Mutating a nanobody against a Moorena calcium-binding protein

Target, a calcium-binding protein (possibly one domain of it) from an unclassified Moorena: MGNDTLFGGDGNDTLFGANPLAITPGLNEIDSLIGGSGGDLFVLGDANQAYYDDLGESDFAIITDLNLFEDRIQLHGNSAGYELQEETVILDSGDVVQGLGIYTIQESSGSNDLIGLIENSPIGLDLNDSVFEFV

Starting binder, a nanobody of 119 residues: QVQLVESGGGLVQAGGSLRLSCAASGYTDSIDSVGWYRQAPGKERELVAGIYTNIPITYYADSVKGRFTISRDNAKNTVYLQMNSLKPEDTAVYYCAAKLRNEPRGDYWGQGTQVTVSS

Predicted structure:
């Protein structure tokens, strides 16, 4: 359980924020994903589960350099299970990260669970955008 | 189905200008964004500029910032690429491509239009 920074570099990369083989992928992690150049796939969930999907906003992936025209974000399930909301997060380092938060909808609680943050995302992006790939 | 047709390519002297058009037909209401790409001989295709249909988002590659302008006319379902201060290095086949809402892997491509910049 560590906060990681992952770099894709050049080329078309697939970046996993969390270990998909873990029992609870992404638990207690805030990971930074940097795709670099090329068409990259940021994996925040798979066919079995969403990553970082536990209580609260204590764990999530930060996507710092998303290119809306070349990259994709992979999410579990379908768009009805998610909500996008503008967020500002203050990291333990004191750094302020602002962007568009990706929340899983929690039917049994009064708050949704933050799993990802698209840093510096423009206002108006929605879950039907081609950048989002549901599996 | 979406079909894209590029036009406006040709031969131009360095320092000159061209305007490319990407006319879309078919199920155009589902178009999320349009990108202009180029491919020079022996090079990989690269994204040059992009524009969203419903939100004010544009993109420019560093190599063209300040020289190229992307715009759209939704009534005509057409995206334009205004290319100013052209350089021999801009010589390429230019393609437009559309991304559709709810289709992250289903890009639709035009046939391409040749741009040649002579010194």
């Amino acid at each position: 359980m560590g906060n990681d920074t992952l770099f894709g570099g050049d080329g078309n990369d697939t970046l996993f924020g969390a270990n998909p083989l873990a029992i609870t992928p992404g638990l207690n992690e805030i990971d930074s994903l940097i795709g670099g150049s090329g068409g990259d796939l940021f994996v925040l969930g798979d066919a079995n589960q969403a990553y970082y999907d536990d209580l609260g906003e204590s764990d999530f992936a930060i996507i710092t350099d998303l290119n809306l025209f070349e990259d994709r974000i992979q999410l579990h399930g379908n768009s009805a299970g998610y909500e996008l909301q503008e967020e500002t997060v203050i990291l333990d380092s004191g750094d302020v990260v602002q962007g568009l938060g990706i929340y899983t909808i929690q039917e049994s609680s009064g708050s949704n669970d933050l799993i990802g943050l698209i840093e510096n995302s423009p206002i108006g992006l929605d879950l039907n955008d081609s950048v989002f790939e549901f599996v | 189905q979406v079909q894209l047709v590029e036009s406006g390519g040709g031969l131009v002297q360095a320092g000159g200008s061209l305007r490319l058009s990407c006319a879309a037909s078919g199920y155009t209401d589902s178009i999320d964004s349009v990108g202009w790409y180029r491919q020079a001989p022996g090079k990989e295709r690269e994204l040059v500029a992009g524009i969203y249909t419903n939100i004010p988002i544009t993109y420019y590659a560093d190599s063209v910032k300040g020289r190229f302008t992307i715009s759209r006319d939704n009534a005509k379902n057409t995206v334009y690429l205004q290319m100013n201060s052209l350089k021999p290095e801009d010589t390429a086949v230019y393609y437009c491509a559309a991304k559709l809402r709810n289709e992250p892997r289903g890009d639709y491509w035009g046939q391409g239009t040749q741009v040649t910049v002579s010194s």

The site on the target comprises loop residues N67, L68, F69, E70, P122, G124, L125, D126, N128, D129 and S130, plus strand residues R72, F132 and E133. Numbering runs sequentially along each chain, without an antibody scheme, and every mutation is in the binder. All structures and outcomes here are computed predictions, not laboratory measurements. Each step is compared with the working design, the best so far.

1. Problem: Binder I55 in CDR2 rests against target G124, and E103 in CDR3 grazes target S130. Comment on whether I55Y+E103I favours or disfavours predicted binding. Solution: It disfavours predicted binding, so the starting design stays. The variant cannot be placed reliably on the target, leaving it unclear whether the bulkier ring or the lost charge is responsible.

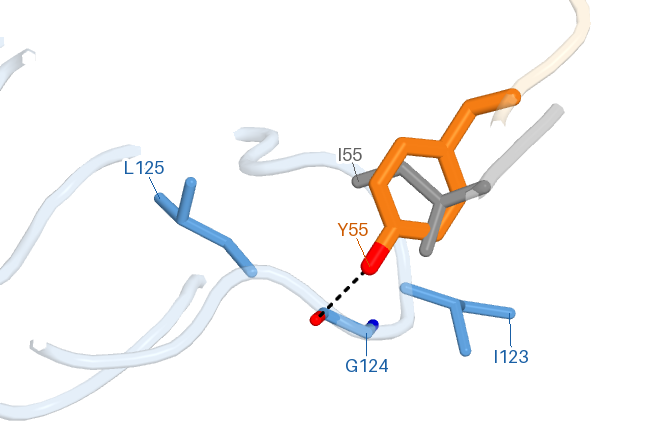
I55Y is shown with the old side chain in gray, the new one in orange, and target I123, G124 and L125 in blue. The close-ups each come from a single predicted structure, whose polar contacts are dashed; only those that persist from model to model count as bonds in the text.

2. Problem: Binder D32 in CDR1 lies against target D129 and hydrogen-bonds to target S130, including its backbone. Does D32G make this a better binder in the prediction? Solution: Yes, it is predicted to, and D32G is carried forward. Glycine makes no lasting target contact, while binder I57 loses touch with target F69 and binder P104 with target S130. Relieving repulsion between two neighbouring aspartates probably outweighs the lost hydrogen bonds.

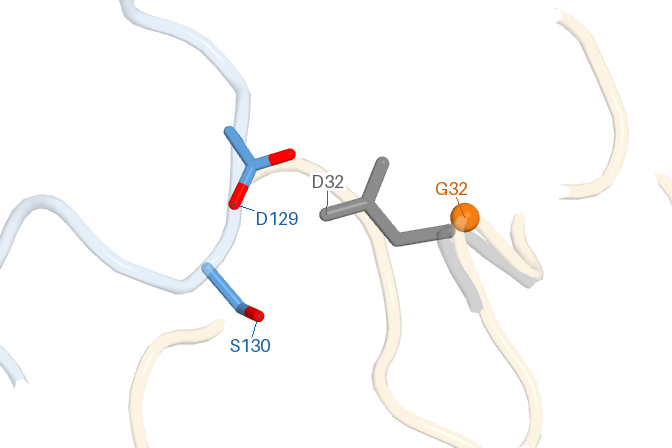
D32G is shown beside target D129 and S130.

3. Problem: Binder S33 in CDR1 sits against target F69, while D107 in CDR3 has no lasting target contact. Does S33N+D107K give better predicted affinity than the working design has? Solution: Yes, better predicted affinity, and both mutations are kept. N33 still meets target F69 and K107 brushes it, while binder K99 loses its packing and backbone hydrogen bond there. Replacing an acid with a base may suit this acidic site, but neither mutation can be credited alone.

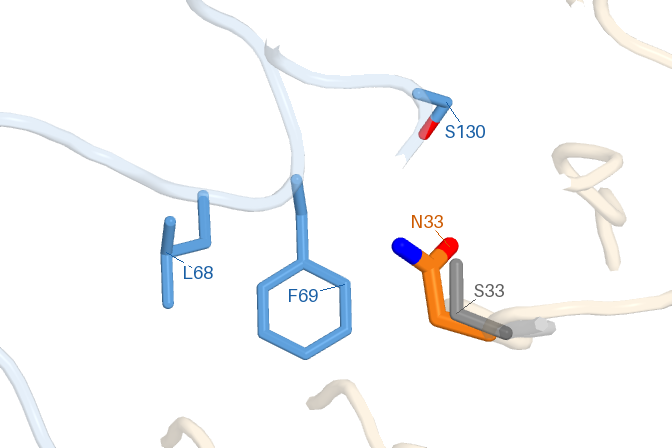
S33N is shown with target L68, F69 and S130.

4. Problem: Binder V34 in CDR1 and I51 in CDR2 both make only glancing contact with target F69. Does V34L+I51Y reduce predicted affinity? Solution: Yes, it reduces predicted affinity greatly, and the pair is dropped. Both new residues still just graze target F69, and binder Y52 gains a hydrogen bond to the backbone of target L68. These contacts do not explain the loss; the replacements may fit poorly within the nanobody's own fold.

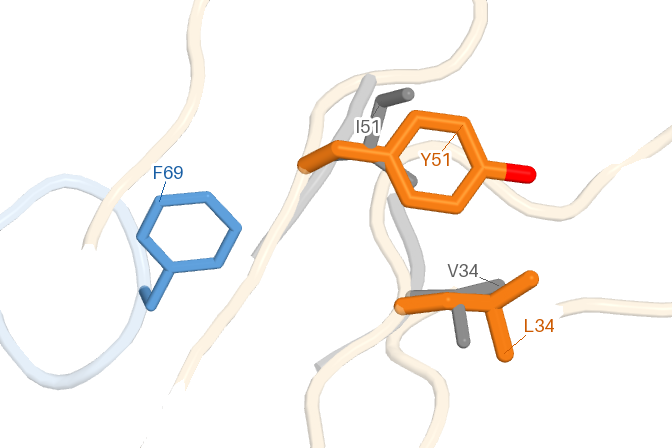
V34L+I51Y is shown with target F69.

5. Problem: Binder I51 lightly touches target F69. How does the I51L variant stack up against the working design on predicted binding? Solution: Far behind it in the prediction, so I51 stays. No dependable bound arrangement emerges. Leucine matches isoleucine in size but branches differently, suggesting that shape here matters for supporting CDR2.

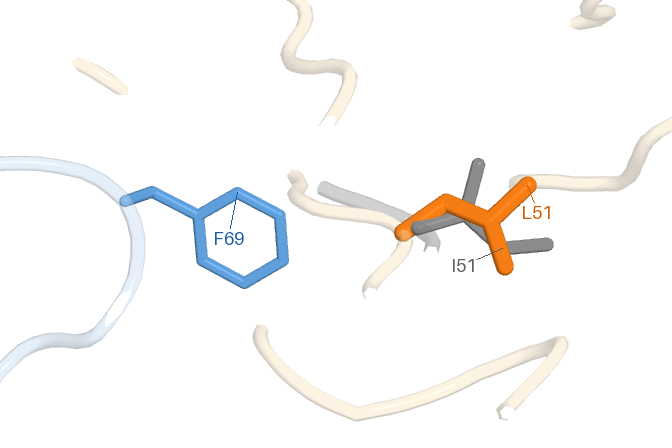
I51L is overlaid on the working design's pose, near target F69.

6. Problem: Binder N33 contacts target F69, and N102 in CDR3 lies against target N128, their backbones sharing a hydrogen bond. Classify the predicted effect of N33E+N102G on affinity: enhancing, neutral, or detrimental? Solution: Strongly detrimental in the prediction, and neither is kept. The new contacts are uncertain. Glutamate may bring back repulsion near target D129, or glycine may loosen CDR3.

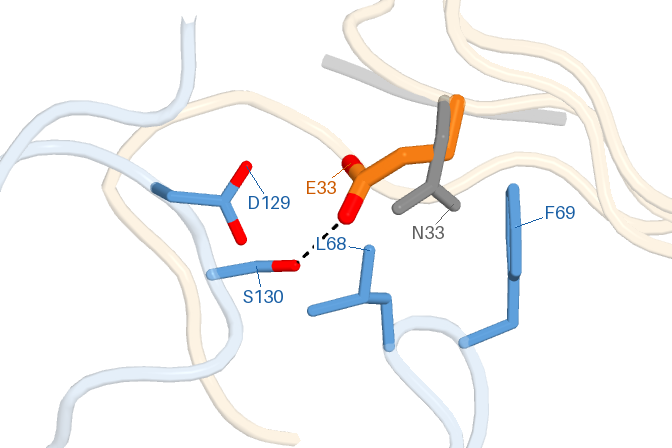
N33E is shown with target L68, F69, D129 and S130.

7. Problem: In binder CDR2, G50 skims target F69 and Y59 presses against it. Comment on whether G50R+Y59G favours or disfavours predicted binding. Solution: It heavily disfavours predicted binding, and the working design stands. The variant has no trustworthy placement. Arginine could crowd the target's phenyl ring, while removing tyrosine takes away an aromatic neighbour; either might account for the result.

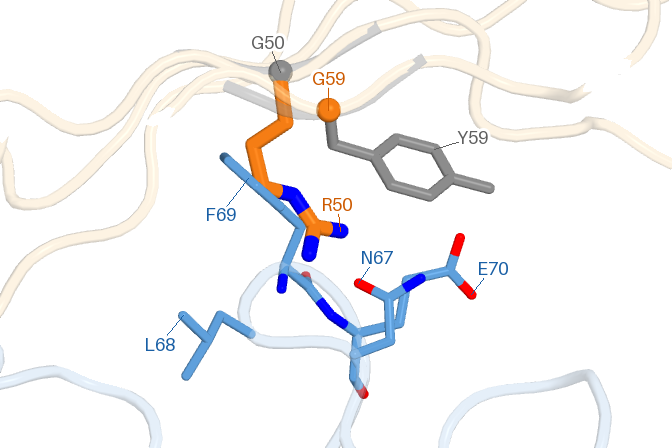
G50R+Y59G is overlaid on the working design's pose, with target N67, L68, F69 and E70.

8. Problem: Binder T53 in CDR2 has no consistent target contact, while N102 has side-by-side contact and a backbone hydrogen bond with target N128. Does T53I+N102M make this a better binder in the prediction? Solution: Yes, a better predicted binder, and both join the working design. I53 likewise lacks a regular partner, and M102 preserves both interactions, as a backbone bond needs no particular side chain. The contacts leave the gain unexplained, though either more hydrophobic residue might improve local packing.

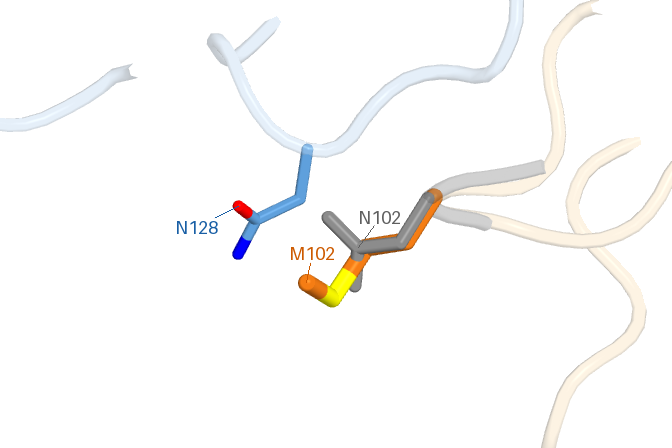
N102M is shown beside target N128.

9. Problem: Binder G50 grazes target F69, and P104 in CDR3 rests on target E133. Does G50K+P104S give better predicted affinity than the working design has? Solution: No, much poorer predicted affinity, so both are discarded. The model cannot settle where the variant sits. Lysine may lack room, and serine may relax a loop that proline holds in shape.

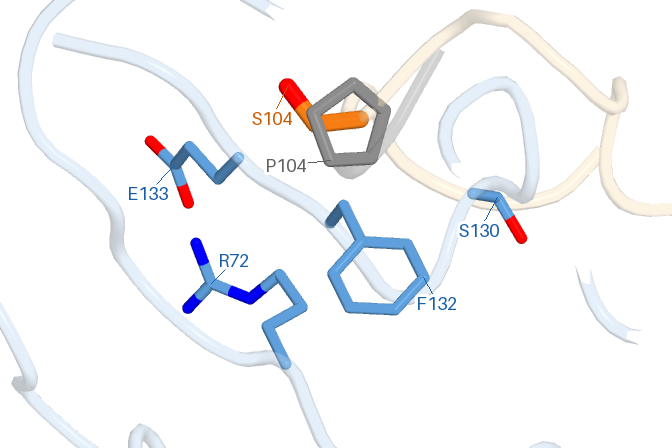
P104S is overlaid on the working design's pose, with target R72, S130, F132 and E133.

10. Problem: Binder G50 brushes target F69, while R101 in CDR3 forms a salt bridge with target D126 and leans on target N128. Does G50N+R101Y reduce predicted affinity? Solution: Yes, predicted affinity falls sharply, and the working design is unchanged. No reliable complex is available to inspect. Tyrosine cannot supply the salt bridge's positive charge, but crowding by asparagine could also contribute.

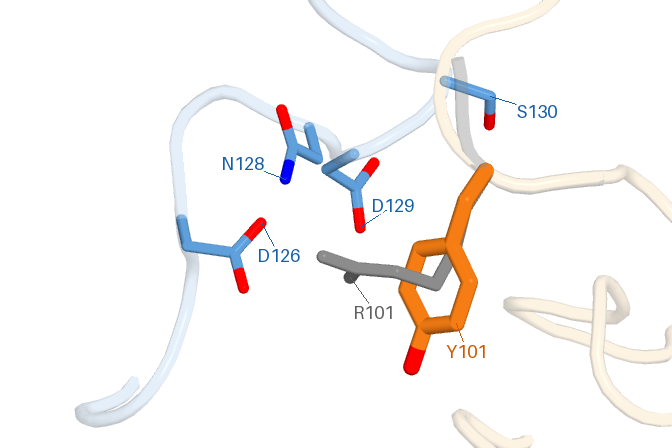
R101Y is overlaid on the working design's pose, with target D126, N128, D129 and S130.

11. Problem: Binder G50 just reaches target F69, and I57 in CDR2 nestles against target L68 and P122. How does G50M+I57Y stack up against the working design on predicted binding? Solution: It is predicted to fall far behind and is set aside. Its position on the target is unresolved. Both mutations add bulk, which may overfill a closely fitted hydrophobic patch.

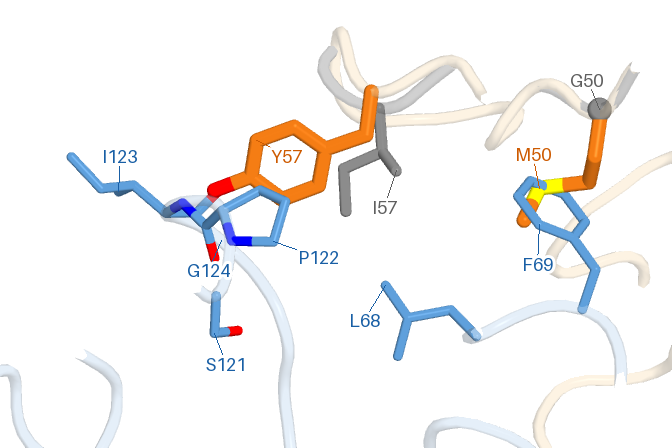
G50M+I57Y is overlaid on the working design's pose, with target L68, F69, S121, P122, I123 and G124.

12. Problem: Binder G50 makes marginal contact with target F69. Classify the predicted effect of G50W on affinity: enhancing, neutral, or detrimental? Solution: Severely detrimental to predicted affinity, so glycine stays. Although the new contacts cannot be established, this step isolates position 50. Glycine's lack of a side chain probably leaves space for target F69 that tryptophan would occupy.

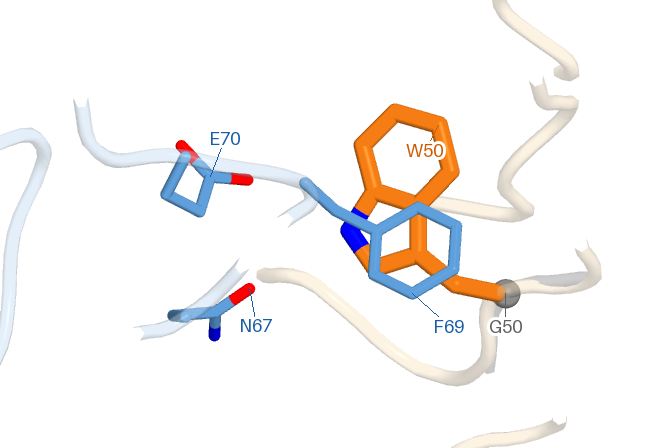
G50W is overlaid on the working design's pose, with target N67, F69 and E70.

13. Problem: Binder E103 skims target S130, and K107 lightly touches target F69 and E70. Comment on whether E103Y+K107S favours or disfavours predicted binding. Solution: It disfavours predicted binding and is not adopted. Neither new residue holds a target contact. Binder Y37 and K99 gain hydrogen bonds to the backbone of target F69, and binder R105 is no longer close to the like-charged target R72. However, binder M102 and P104 lose their packing against target N128 and E133, respectively. Looser CDR3 contact or the lost positive charge may outweigh the gains.

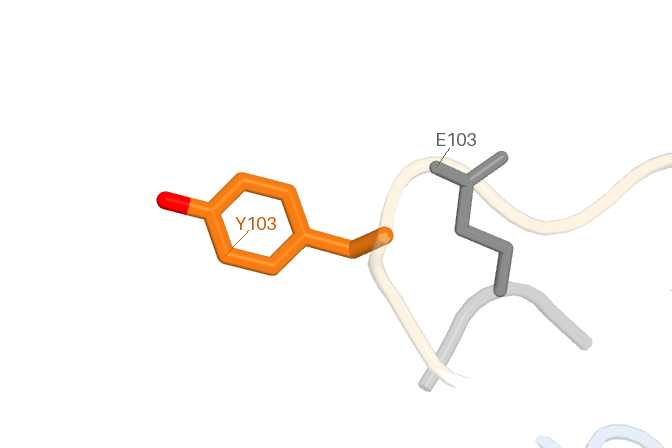
E103Y is shown with the old binder laid onto the new pose and no target residue near enough to draw.

14. Problem: Binder G50 is only just in contact with target F69. Does G50I make this a better binder in the prediction? Solution: No, a far worse predicted binder, and G50 is retained. No credible pose results. Even a hydrophobic side chain, normally a good partner for phenylalanine, seems not to fit, which points to limited space.

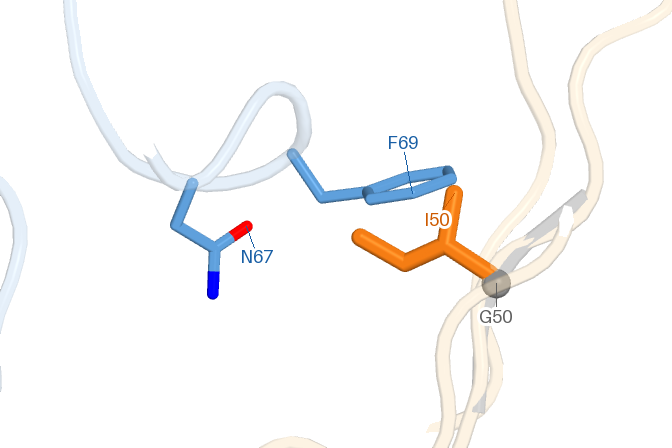
G50I is overlaid on the working design's pose, with target N67 and F69.

15. Problem: Binder Y52 in CDR2 lies against target L68, F69 and D129 and hydrogen-bonds to the last, while binder P104 contacts target E133. Does Y52M+P104N give better predicted affinity than the working design has? Solution: No, far poorer predicted affinity, and neither is kept. M52 still meets target L68 and F69 but loses D129, and N104 has no stable partner. Binder I55 gains contact with target P122, binder I57 loses target L68, and binder R105 leaves target R72. Losing tyrosine's hydrogen bond, proline's rigidity, or both is a plausible cause.

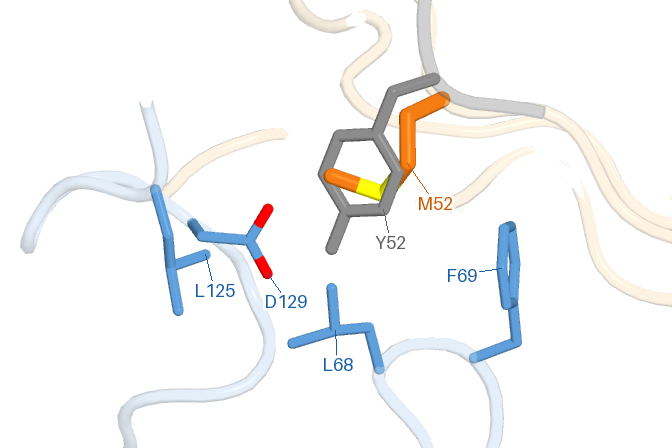
Y52M is shown with target L68, F69, L125 and D129.

The best design overall carries D32G+S33N+T53I+N102M+D107K. It is predicted to bind far better than the starting design, with moderate confidence in its modelled interface.

Final sequence: QVQLVESGGGLVQAGGSLRLSCAASGYTDSIGNVGWYRQAPGKERELVAGIYINIPITYYADSVKGRFTISRDNAKNTVYLQMNSLKPEDTAVYYCAAKLRMEPRGKYWGQGTQVTVSS

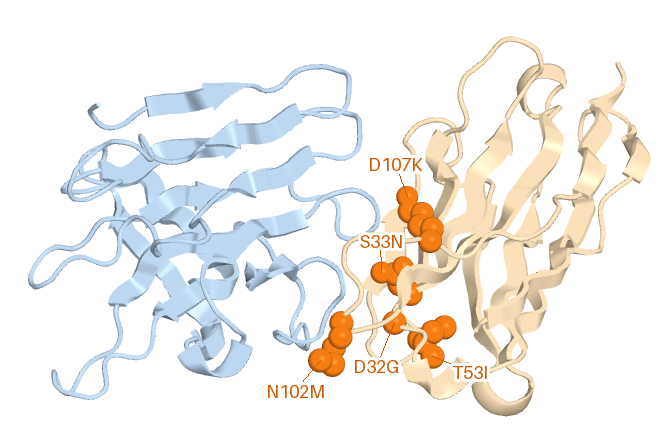
The final complex is shown with the target in pale blue, the binder in pale orange, and side chains that differ from the start as orange spheres.

The predictions favour a binder that surrounds target F69 without crowding it. Binder N33, L47, Y52 and Y59 line that residue, I57 and I55 reach target P122 and G124, and framework Y37 hydrogen-bonds to target E70. They favour glycine at binder position 50 and isoleucine at 51, where single mutations cause large predicted losses. Tyrosine at 52 offers both a ring and a hydrogen bond to target D129, though it is changed only as part of a pair.

In CDR3, the favoured design has arginines at 101 and 105 forming salt bridges with target D126 and E133, methionine at 102 with its backbone bonded to target N128, and proline at 104 against target E133. Their separate contributions remain untested. The predictions argue against an acid at binder position 32 beside target D129, against added bulk at 50, against reshaping 51 and, more tentatively, against making CDR3 more flexible.